# Side-chain swaps in a nanobody against a putative transcriptional regulator

Our target was a putative transcriptional regulator from Idiomarinaceae.

Target sequence: MQNAISICKAFGDETRMQIMLMLFSAEELCVCELTAALDLSQPKISRHINILRGANLVESERRGQWMFYRIASSAPAWVDALLQSEQTQFGPALMRANERLSGMASRPSCC

Starting nanobody: EVQLVESGGGLVQAGGSLRLSCVASGIDIRNNAMAWYRQPPGNERDWVATIRRERKVYADSVKGRFTVSRDNAKNTLYLQMNSLEPEDTATYYCWDAFYRIWGQGTLVTVSS

Predicted complex (target, then binder):
Amino acid sequence: MQNAISICKAFGDETRMQIMLMLFSAEELCVCELTAALDLSQPKISRHINILRGANLVESERRGQWMFYRIASSAPAWVDALLQSEQTQFGPALMRANERLSGMASRPSCC
Amino acid sequence: EVQLVESGGGLVQAGGSLRLSCVASGIDIRNNAMAWYRQPPGNERDWVATIRRERKVYADSVKGRFTVSRDNAKNTLYLQMNSLEPEDTATYYCWDAFYRIWGQGTLVTVSS
């Protein structure tokens, strides 16, 4: 109950919903992967990630010089159910995002 | 070649159990969200269960009776189905959320 409103506010943006769906499907991604997948600037992706972290939906882990993001382990189970439900509705956008990820020339070196 | 192959379906009496397997090849499923869906005869494909990391979520109709799990060393997803009822009759499909690919399905028929 206490986090439902802030969680819903954080999902109230197309870009943030897409970030969450990508982290759901791929488990974890670094910022360069998210920028490539969504075809957005790194400052824009970072701003949205900070909003998601502030809502306790995303957590980060540094590995060497890279920062990796994943859905927070503290996120409620209904968030997973929501993201599973949204997979079909965002299907075309997620397919395009995954195509961009697969085409990244520097993906192994970034992550 | 990327592929998901389900197995373990068959004919079972109501109240019985089955364990479905989904073997992945050409991809590593360790980091991906994986799901089971089912398609009853003449109906659309319905979501059954999802596993992501250690978190498992279930459709209300199967909660308490079905368990999803995976063995990362074998690159295999499982669905343990207990207390089966005729309404569980369907073709069961394995799905990978990242690659957005389906298996061919395995038929489960529950008779009374």
């Amino acid at each position: 109950m206490q986090n439902a409103i802030s969680i819903c506010k954080a999902f109230g943006d197309e870009t943030r919903m897409q970030i969450m769906l990508m982290l759901f499907s791929a488990e974890e991604l670094c910022v360069c992967e998210l920028t490539a997948a969504l075809d957005l600037s790194q400052p824009k992706i970072s701003r949205h990630i900070n909003i998601l972290r502030g809502a306790n939906l995303v957590e980060s882990e540094r590995r060497g010089q890279w920062m990796f993001y994943r859905i927070a382990s503290s996120a409620p189970a209904w968030v997973d159910a929501l993201l599973q439900s949204e997979q079909t509705q965002f299907g075309p956008a997620l397919m395009r995002a995954n195509e961009r990820l697969s085409g990244m020339a520097s993906r192994p070196s970034c992550c | 070649e990327v592929q998901l192959v389900e197995s373990g379906g068959g004919l079972v009496q109501a109240g019985g159990s089955l364990r479905l397997s989904c073997v992945a090849s050409g991809i590593d499923i360790r980091n991906n969200a994986m799901a089971w869906y089912r398609q009853p005869p003449g109906n659309e494909r319905d979501w059954v269960a999802t596993i992501r990391r250690e978190r498992k979520v279930y459709a209300d109709s199967v909660k308490g009776r079905f368990t999803v799990s995976r063995d990362n060393a074998k690159n295999t997803l499982y669905l343990q189905m207990n207390s089966l009822e005729p309404e569980d009759t369907a073709t069961y499909y394995c799905w990978d959320a990242f690659y957005r690919i389906w298996g061919q399905g395995t038929l489960v028929t529950v008779s009374s």

Every structure and outcome here came from computation, and none was measured in an assay.

## 1. W95F and R100D

We began in the nanobody's CDR3 with W95F and R100D, and this mutant scored far below its parent, the starting design. W95 had rested against the target's Q87, while R100 had hydrogen-bonded to that glutamine's side chain and backbone and leaned on target L94 and M95. A short, acidic aspartate probably could not match arginine's reach, but there was no reliable model of the mutant complex to check. We kept the parent.

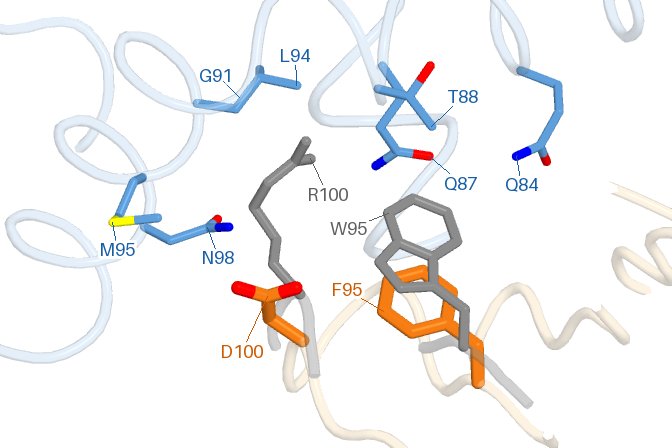
R100D and W95F near target Q87, L94 and M95, with old side chains in gray, new ones in orange and target residues in blue. These views use one predicted model apiece and draw its polar contacts as dashes; the text goes by what most predictions agree on, which may be fewer bonds.

## 2. R55V and F98Y

Next came R55V with F98Y, a large predicted loss. In CDR2, R55 had formed a salt bridge with target D80 and hydrogen bonds to the target backbone at S73 and A75. In CDR3, F98 had nestled among the target's S25, A26, N98 and L101. Valine cannot supply arginine's polar bonds, and tyrosine adds a hydroxyl to accommodate, but the mutant's placement was too uncertain to show which mattered.

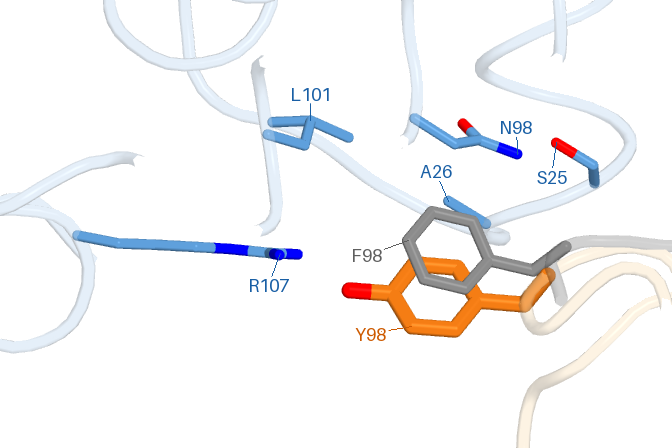
F98Y, laid onto the parent's pose, among target S25, A26, N98 and L101.

## 3. R52K and W95G

R52K together with W95G was predicted to be strongly deleterious. R52, in CDR2, had lain against the target's F24 and I71 and paired with its D80. Lysine kept the charge but lacked arginine's flat tip, while glycine removed the whole ring that had met target Q87. Either could have undermined the complex, which could no longer be modelled with confidence.

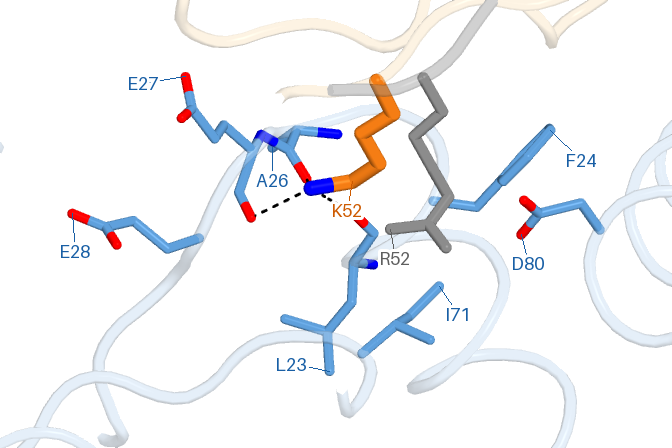
R52K beside target F24, I71 and D80.

## 4. N31I and R100Q

With N31I and R100Q, predicted affinity was much lower. In CDR1, isoleucine still touched target E27, but the backbone-to-backbone hydrogen bond between the two positions disappeared. The nanobody's Q100 retained a hydrogen bond to target Q87 and contact with M95, yet let go of the Q87 backbone and L94. Both sites lost something, so we could not assign the cost to one.

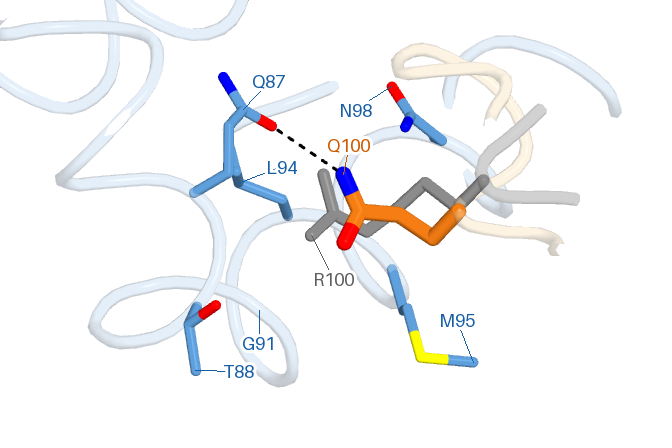
R100Q facing target Q87, L94 and M95.

## 5. N31F and R53Y

The mutant carrying N31F and R53Y was predicted to bind far more weakly. Both new rings lay against target E27, and Y53 hydrogen-bonded to its backbone. Gone were N31's backbone bond and R53's salt bridge to that glutamate, along with the packing of nanobody R55 on target D80. Aromatic contact was perhaps a poor exchange here, even though it removed a positive charge near the target's R70.

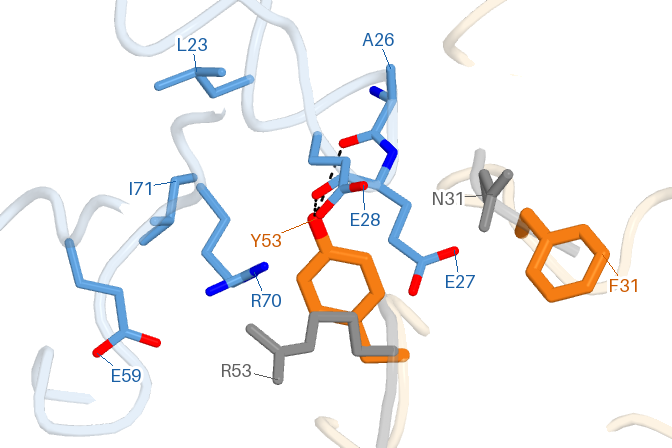
R53Y and N31F around target E27, with R70 also drawn.

## 6. N31L and N32Y

The neighbouring CDR1 swaps N31L and N32Y were predicted to be neutral. L31 lost the backbone bond to target E27 and only grazed that stretch. Y32, however, settled against target A26, where the old asparagine had merely brushed S25. One contact may have offset the other, and the starting design remained the parent.

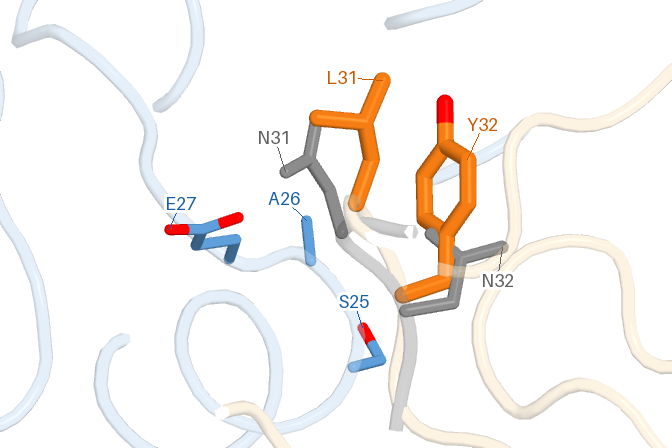
N31L and N32Y along target S25, A26 and E27.

## 7. R53E and F98Y

Combining R53E with F98Y gave a predicted loss. The charge reversal turned a salt bridge with target E27 into two acids side by side, a plausible source of repulsion. The nanobody's Y98 preserved most of phenylalanine's contacts, including the backbone hydrogen bond to target N98, although it no longer packed against that residue. Either swap could have contributed.

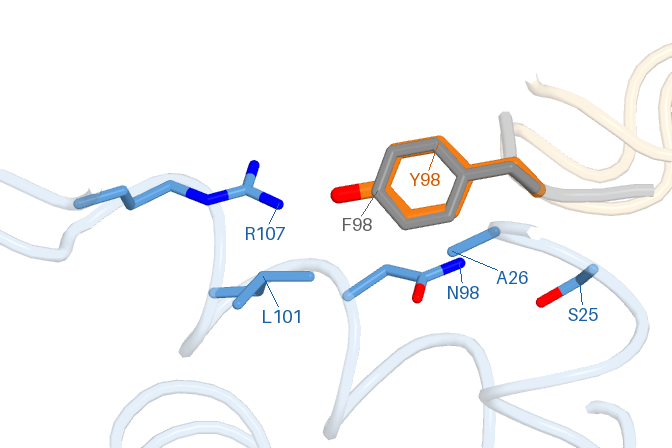
F98Y surrounded by target S25, A26, N98 and L101.

## 8. N32T and A97I

N32T paired with A97I scored above the parent. T32, like the asparagine before it, hardly met target S25. In CDR3, though, A97 had touched only target S25, and isoleucine extended to Q87 as well, possibly filling space that alanine left empty.

Elsewhere, nanobody V57 gained contact with target A81, while the target's E27 lost its packing with N31, and its Q87 lost both W95 and the backbone bond from R100. Despite those trades, both swaps went forward in the new parent.

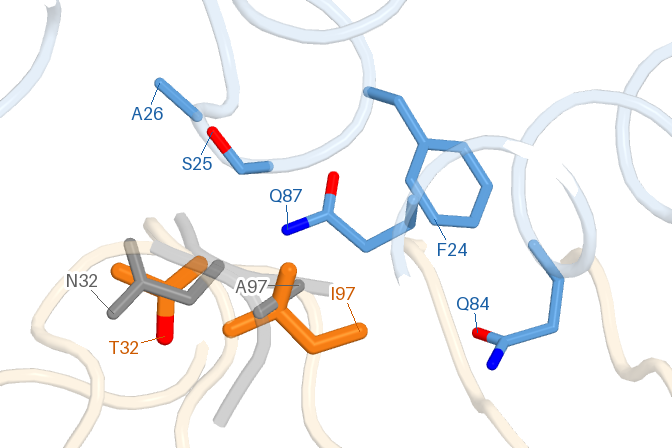
A97I and N32T near target F24, S25 and Q87.

## 9. R53Y and I97M

Predicted affinity fell with R53Y and I97M. Tyrosine again traded the salt bridge to target E27 for a hydrogen bond to its backbone. Methionine held on to the target's S25 and Q87 and added F24, so touching more residues was no guarantee of progress. The missing charge pair, or methionine's greater flexibility, might explain the result.

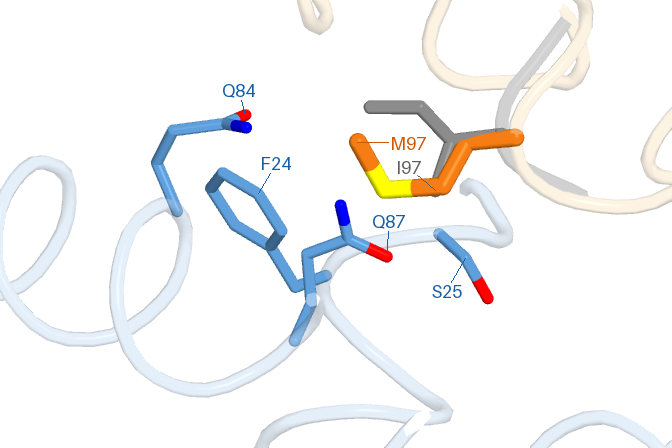
I97M against target F24, S25 and Q87.

## 10. D28I and V57I

D28I with V57I was predicted to be beneficial. Position 28, in CDR1, made no lasting contact with the target as either residue. In CDR2, V57 had sat on target D80 and A81, and the longer isoleucine spanned D80 and Q84, perhaps fitting that helix better.

The target's Q87 gained a hydrogen bond from nanobody Y37 and recovered its backbone bond from R100. Target F24 exchanged contact with T50 for I97, and D80 lost its packing with R55. This mutant became the parent, with the two swaps' contributions unresolved.

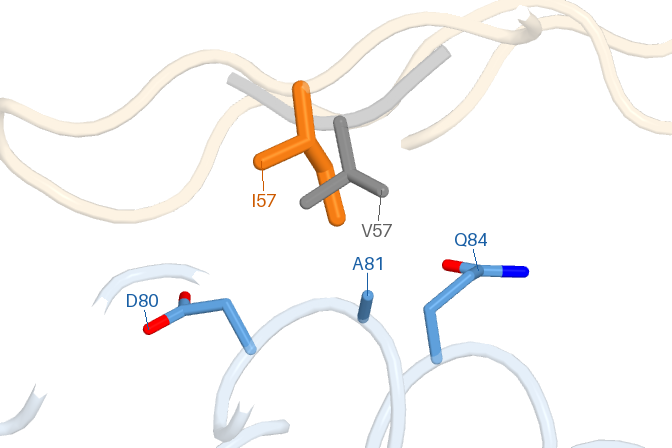
V57I beside target D80, A81 and Q84.

## 11. R55V and F98L

The R55V and F98L mutant scored about level with the parent. Valine touched target D80 but gave up the salt bridge and the bonds to the S73 and A75 backbone. Leucine kept the target's S25 and A26 while losing N98 and L101. Nanobody T32 did gain a hydrogen bond to the backbone of target S25, but the contacts hardly explained why so much loss was tolerated. Neither swap was retained.

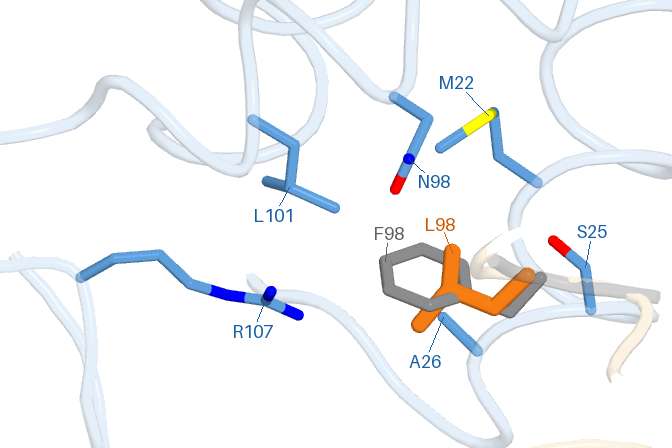
F98L with target S25, A26, N98 and L101.

## 12. T32N and I57R

A large predicted loss followed T32N and I57R. Nanobody position 32 stayed at the fringe of the interface. R57 reached target A81 and hydrogen-bonded to Q84, replacing isoleucine's packing on D80 and Q84. Meanwhile, framework residue Y37 lost its bonds to target Q84 and Q87, and R100 lost the Q87 backbone. The long arginine may have disturbed the polar network along this helix.

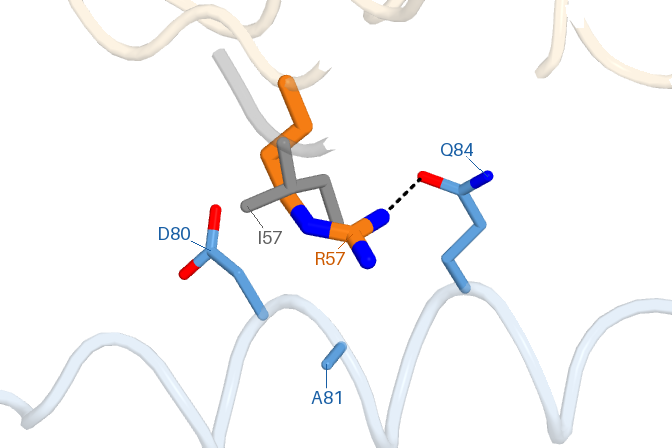
I57R next to target D80, A81 and Q84.

## 13. T50F and I97A

T50F plus I97A scored far below the parent. In CDR2, the small T50 had hydrogen-bonded to target Q84, something a bulky phenylalanine side chain cannot do. Alanine at 97 cut back the side chain that had spanned the target's F24, S25 and Q87. Crowding at one site and a gap at the other seemed plausible, though no dependable structure emerged.

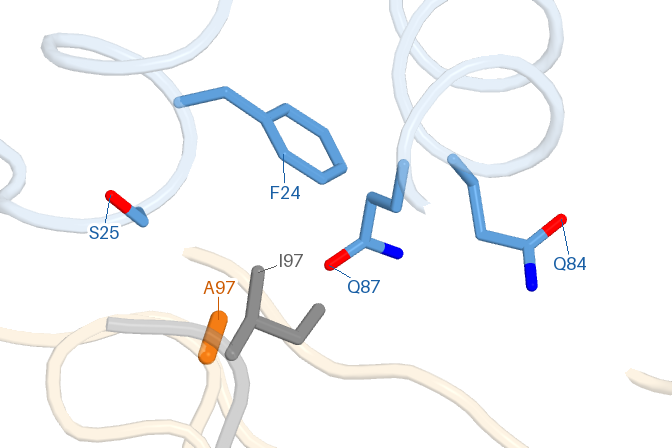
I97A opposite target F24, S25 and Q87.

## 14. Y99F and R100K

Two conservative CDR3 swaps, Y99F and R100K, were predicted to be deleterious. Position 99 lost what had been only a glancing contact with target N98. Lysine merely skimmed the target, without arginine's hydrogen bonds to Q87 or its packing on L94 and M95, and nanobody Y37 also lost its bond to Q87. This suggested that position 100 needed more than a positive charge.

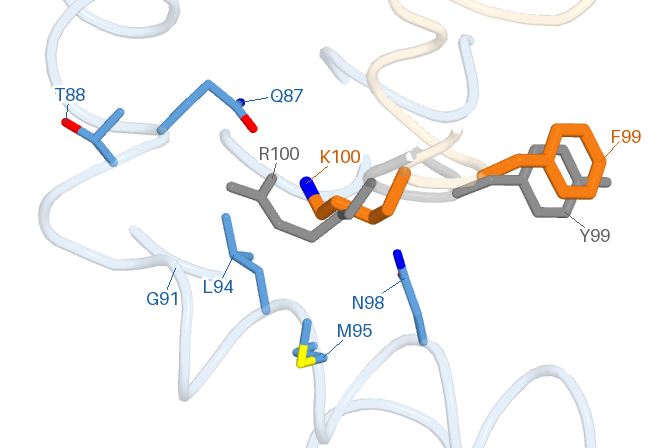
R100K and Y99F near target Q87, L94, M95 and N98.

## 15. N31W and R55L

With N31W and R55L, the nanobody was predicted to bind much more weakly. Tryptophan, for all its size, made no firmer contact with target S25, A26 and E27. Leucine shed R55's polar bonds and scarcely reached target D80. Farther away, target Q87 lost its contact with I97 and its backbone bond from R100. Since mutant 11 had tolerated losing R55, that loss alone was an incomplete explanation.

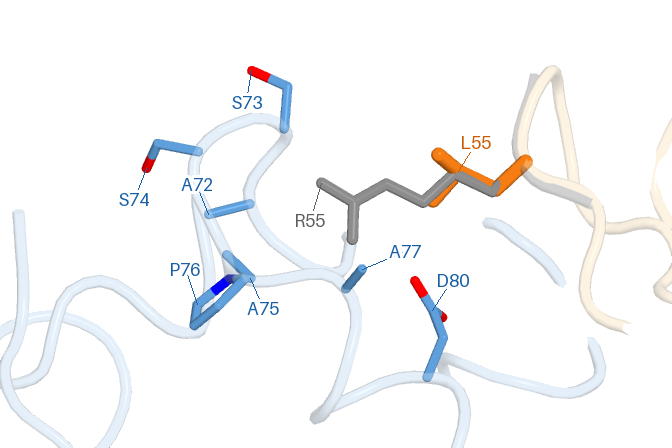
R55L alongside target S73, A75 and D80.

## 16. I57S

The single swap I57S sharply lowered predicted affinity. Isoleucine had covered the target's D80 and Q84, whereas serine made no persistent contact. Here we could attribute the effect to one position. Even polar residues have carbon stems that a hydrophobic neighbour can rest on, and serine was probably too short and too polar to use them.

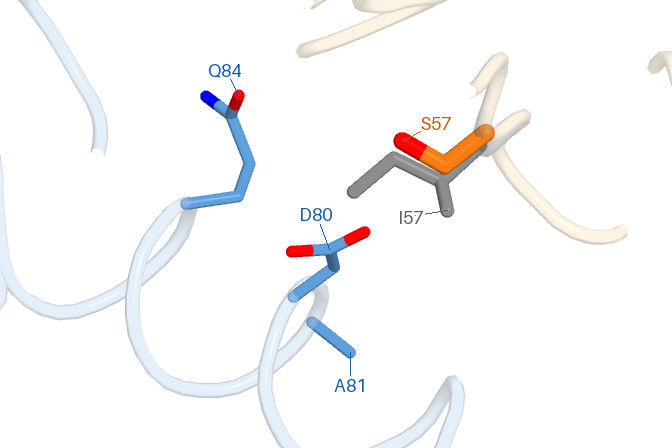
I57S across from target D80, A81 and Q84.

## 17. R30F and I97R

R30F combined with I97R was predicted to be highly deleterious. R30, in CDR1, had only brushed target E27, while I97 had been tucked among the target's F24, S25 and Q87. A long, charged arginine might fit poorly in that uncharged spot. Without a trustworthy pose, however, that remained an inference, and R30F could not be excluded.

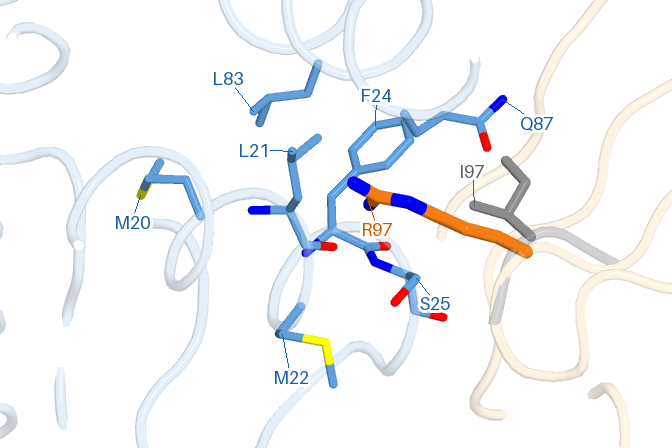
I97R, laid onto the parent's pose, amid target F24, S25, L83 and Q87.

## 18. I29D

On its own, I29D gave a predicted gain. This CDR1 isoleucine had made no steady contact with the target, and aspartate only just reached the target's R107. Its nanobody neighbour R30, though, acquired a salt bridge with target E33. The aspartate may have repositioned the loop or eased its approach to the positive R107. We carried this mutant forward as the parent.

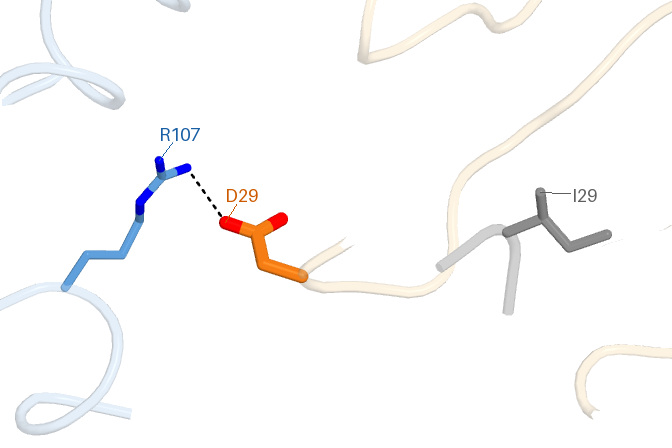
I29D near target R107, with the old nanobody laid onto the new pose.

## 19. I57V and I97K

I57V with I97K scored far below the parent. Valine shortened the side chain that had lain on target D80 and Q84, and lysine put a charge where isoleucine had met target F24, S25 and Q87. The complex could not be placed reliably. The resemblance to I97R suggested that positive charge was unwelcome at 97, although neither swap was tested alone.

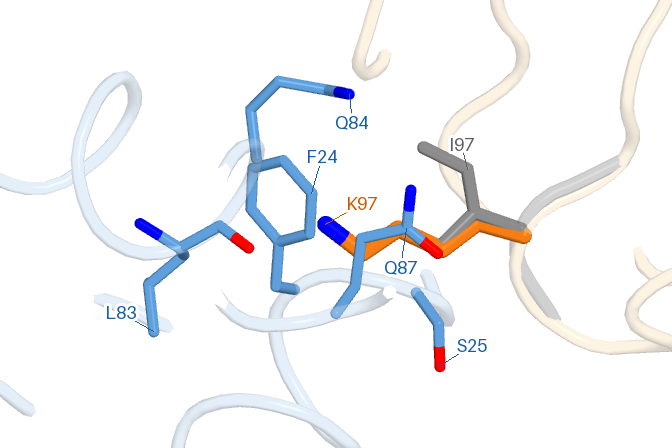
I97K, laid onto the parent's pose, near target F24, S25 and Q87.

## What the predictions favored

The best design was mutant 18, which carried D28I, I29D, N32T, V57I and A97I. It scored far above the starting nanobody, and its interface was modelled with confidence.

Final nanobody: EVQLVESGGGLVQAGGSLRLSCVASGIIDRNTAMAWYRQPPGNERDWVATIRRERKIYADSVKGRFTVSRDNAKNTLYLQMNSLEPEDTATYYCWDIFYRIWGQGTLVTVSS

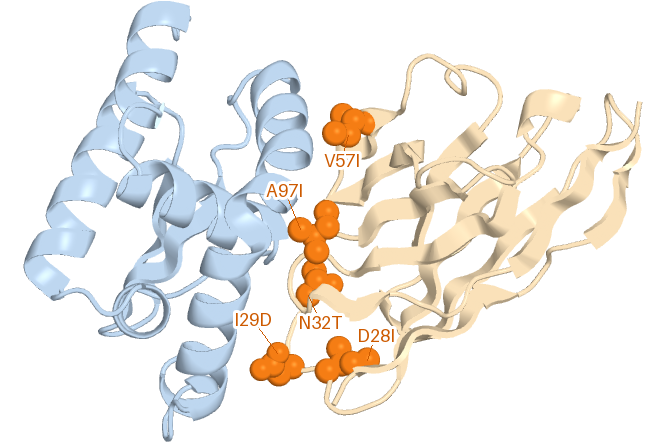
The whole final complex, with the target in pale blue, the nanobody in pale orange and the side chains that differ from the start as orange spheres.

So what did this target want? The predictions favored medium-sized, branched hydrophobic side chains at nanobody positions 57 and 97: one isoleucine on the target's D80 and Q84, and another among its F24, S25 and Q87. The evidence was firmest at 57, where a swap was tested alone. They also favored aspartate at nanobody position 29, which seemed to act largely indirectly, helping R30 pair with target E33.

Around these positions lay a mostly polar network. The nanobody's Y37, T50 and R100 hydrogen-bonded to the target helix at Q84 and Q87, W47 rested on Q84, and A33 paired backbone to backbone with target S25. Arginine appeared preferable at nanobody positions 52, 53 and 100, facing target D80, E27 and Q87 respectively. Every mutant that replaced one scored lower, though always with a second swap present. Nanobody R55 and F98 made extensive contacts, yet valine and leucine together replaced them at no clear predicted cost.

The predictions argued against serine at nanobody position 57 and, less directly, against arginine there, positive charge at 97, a bulky ring at 50, and an acid at 53 beside target E27. No mutant with a hydrophobic residue at nanobody position 31 brought a predicted gain.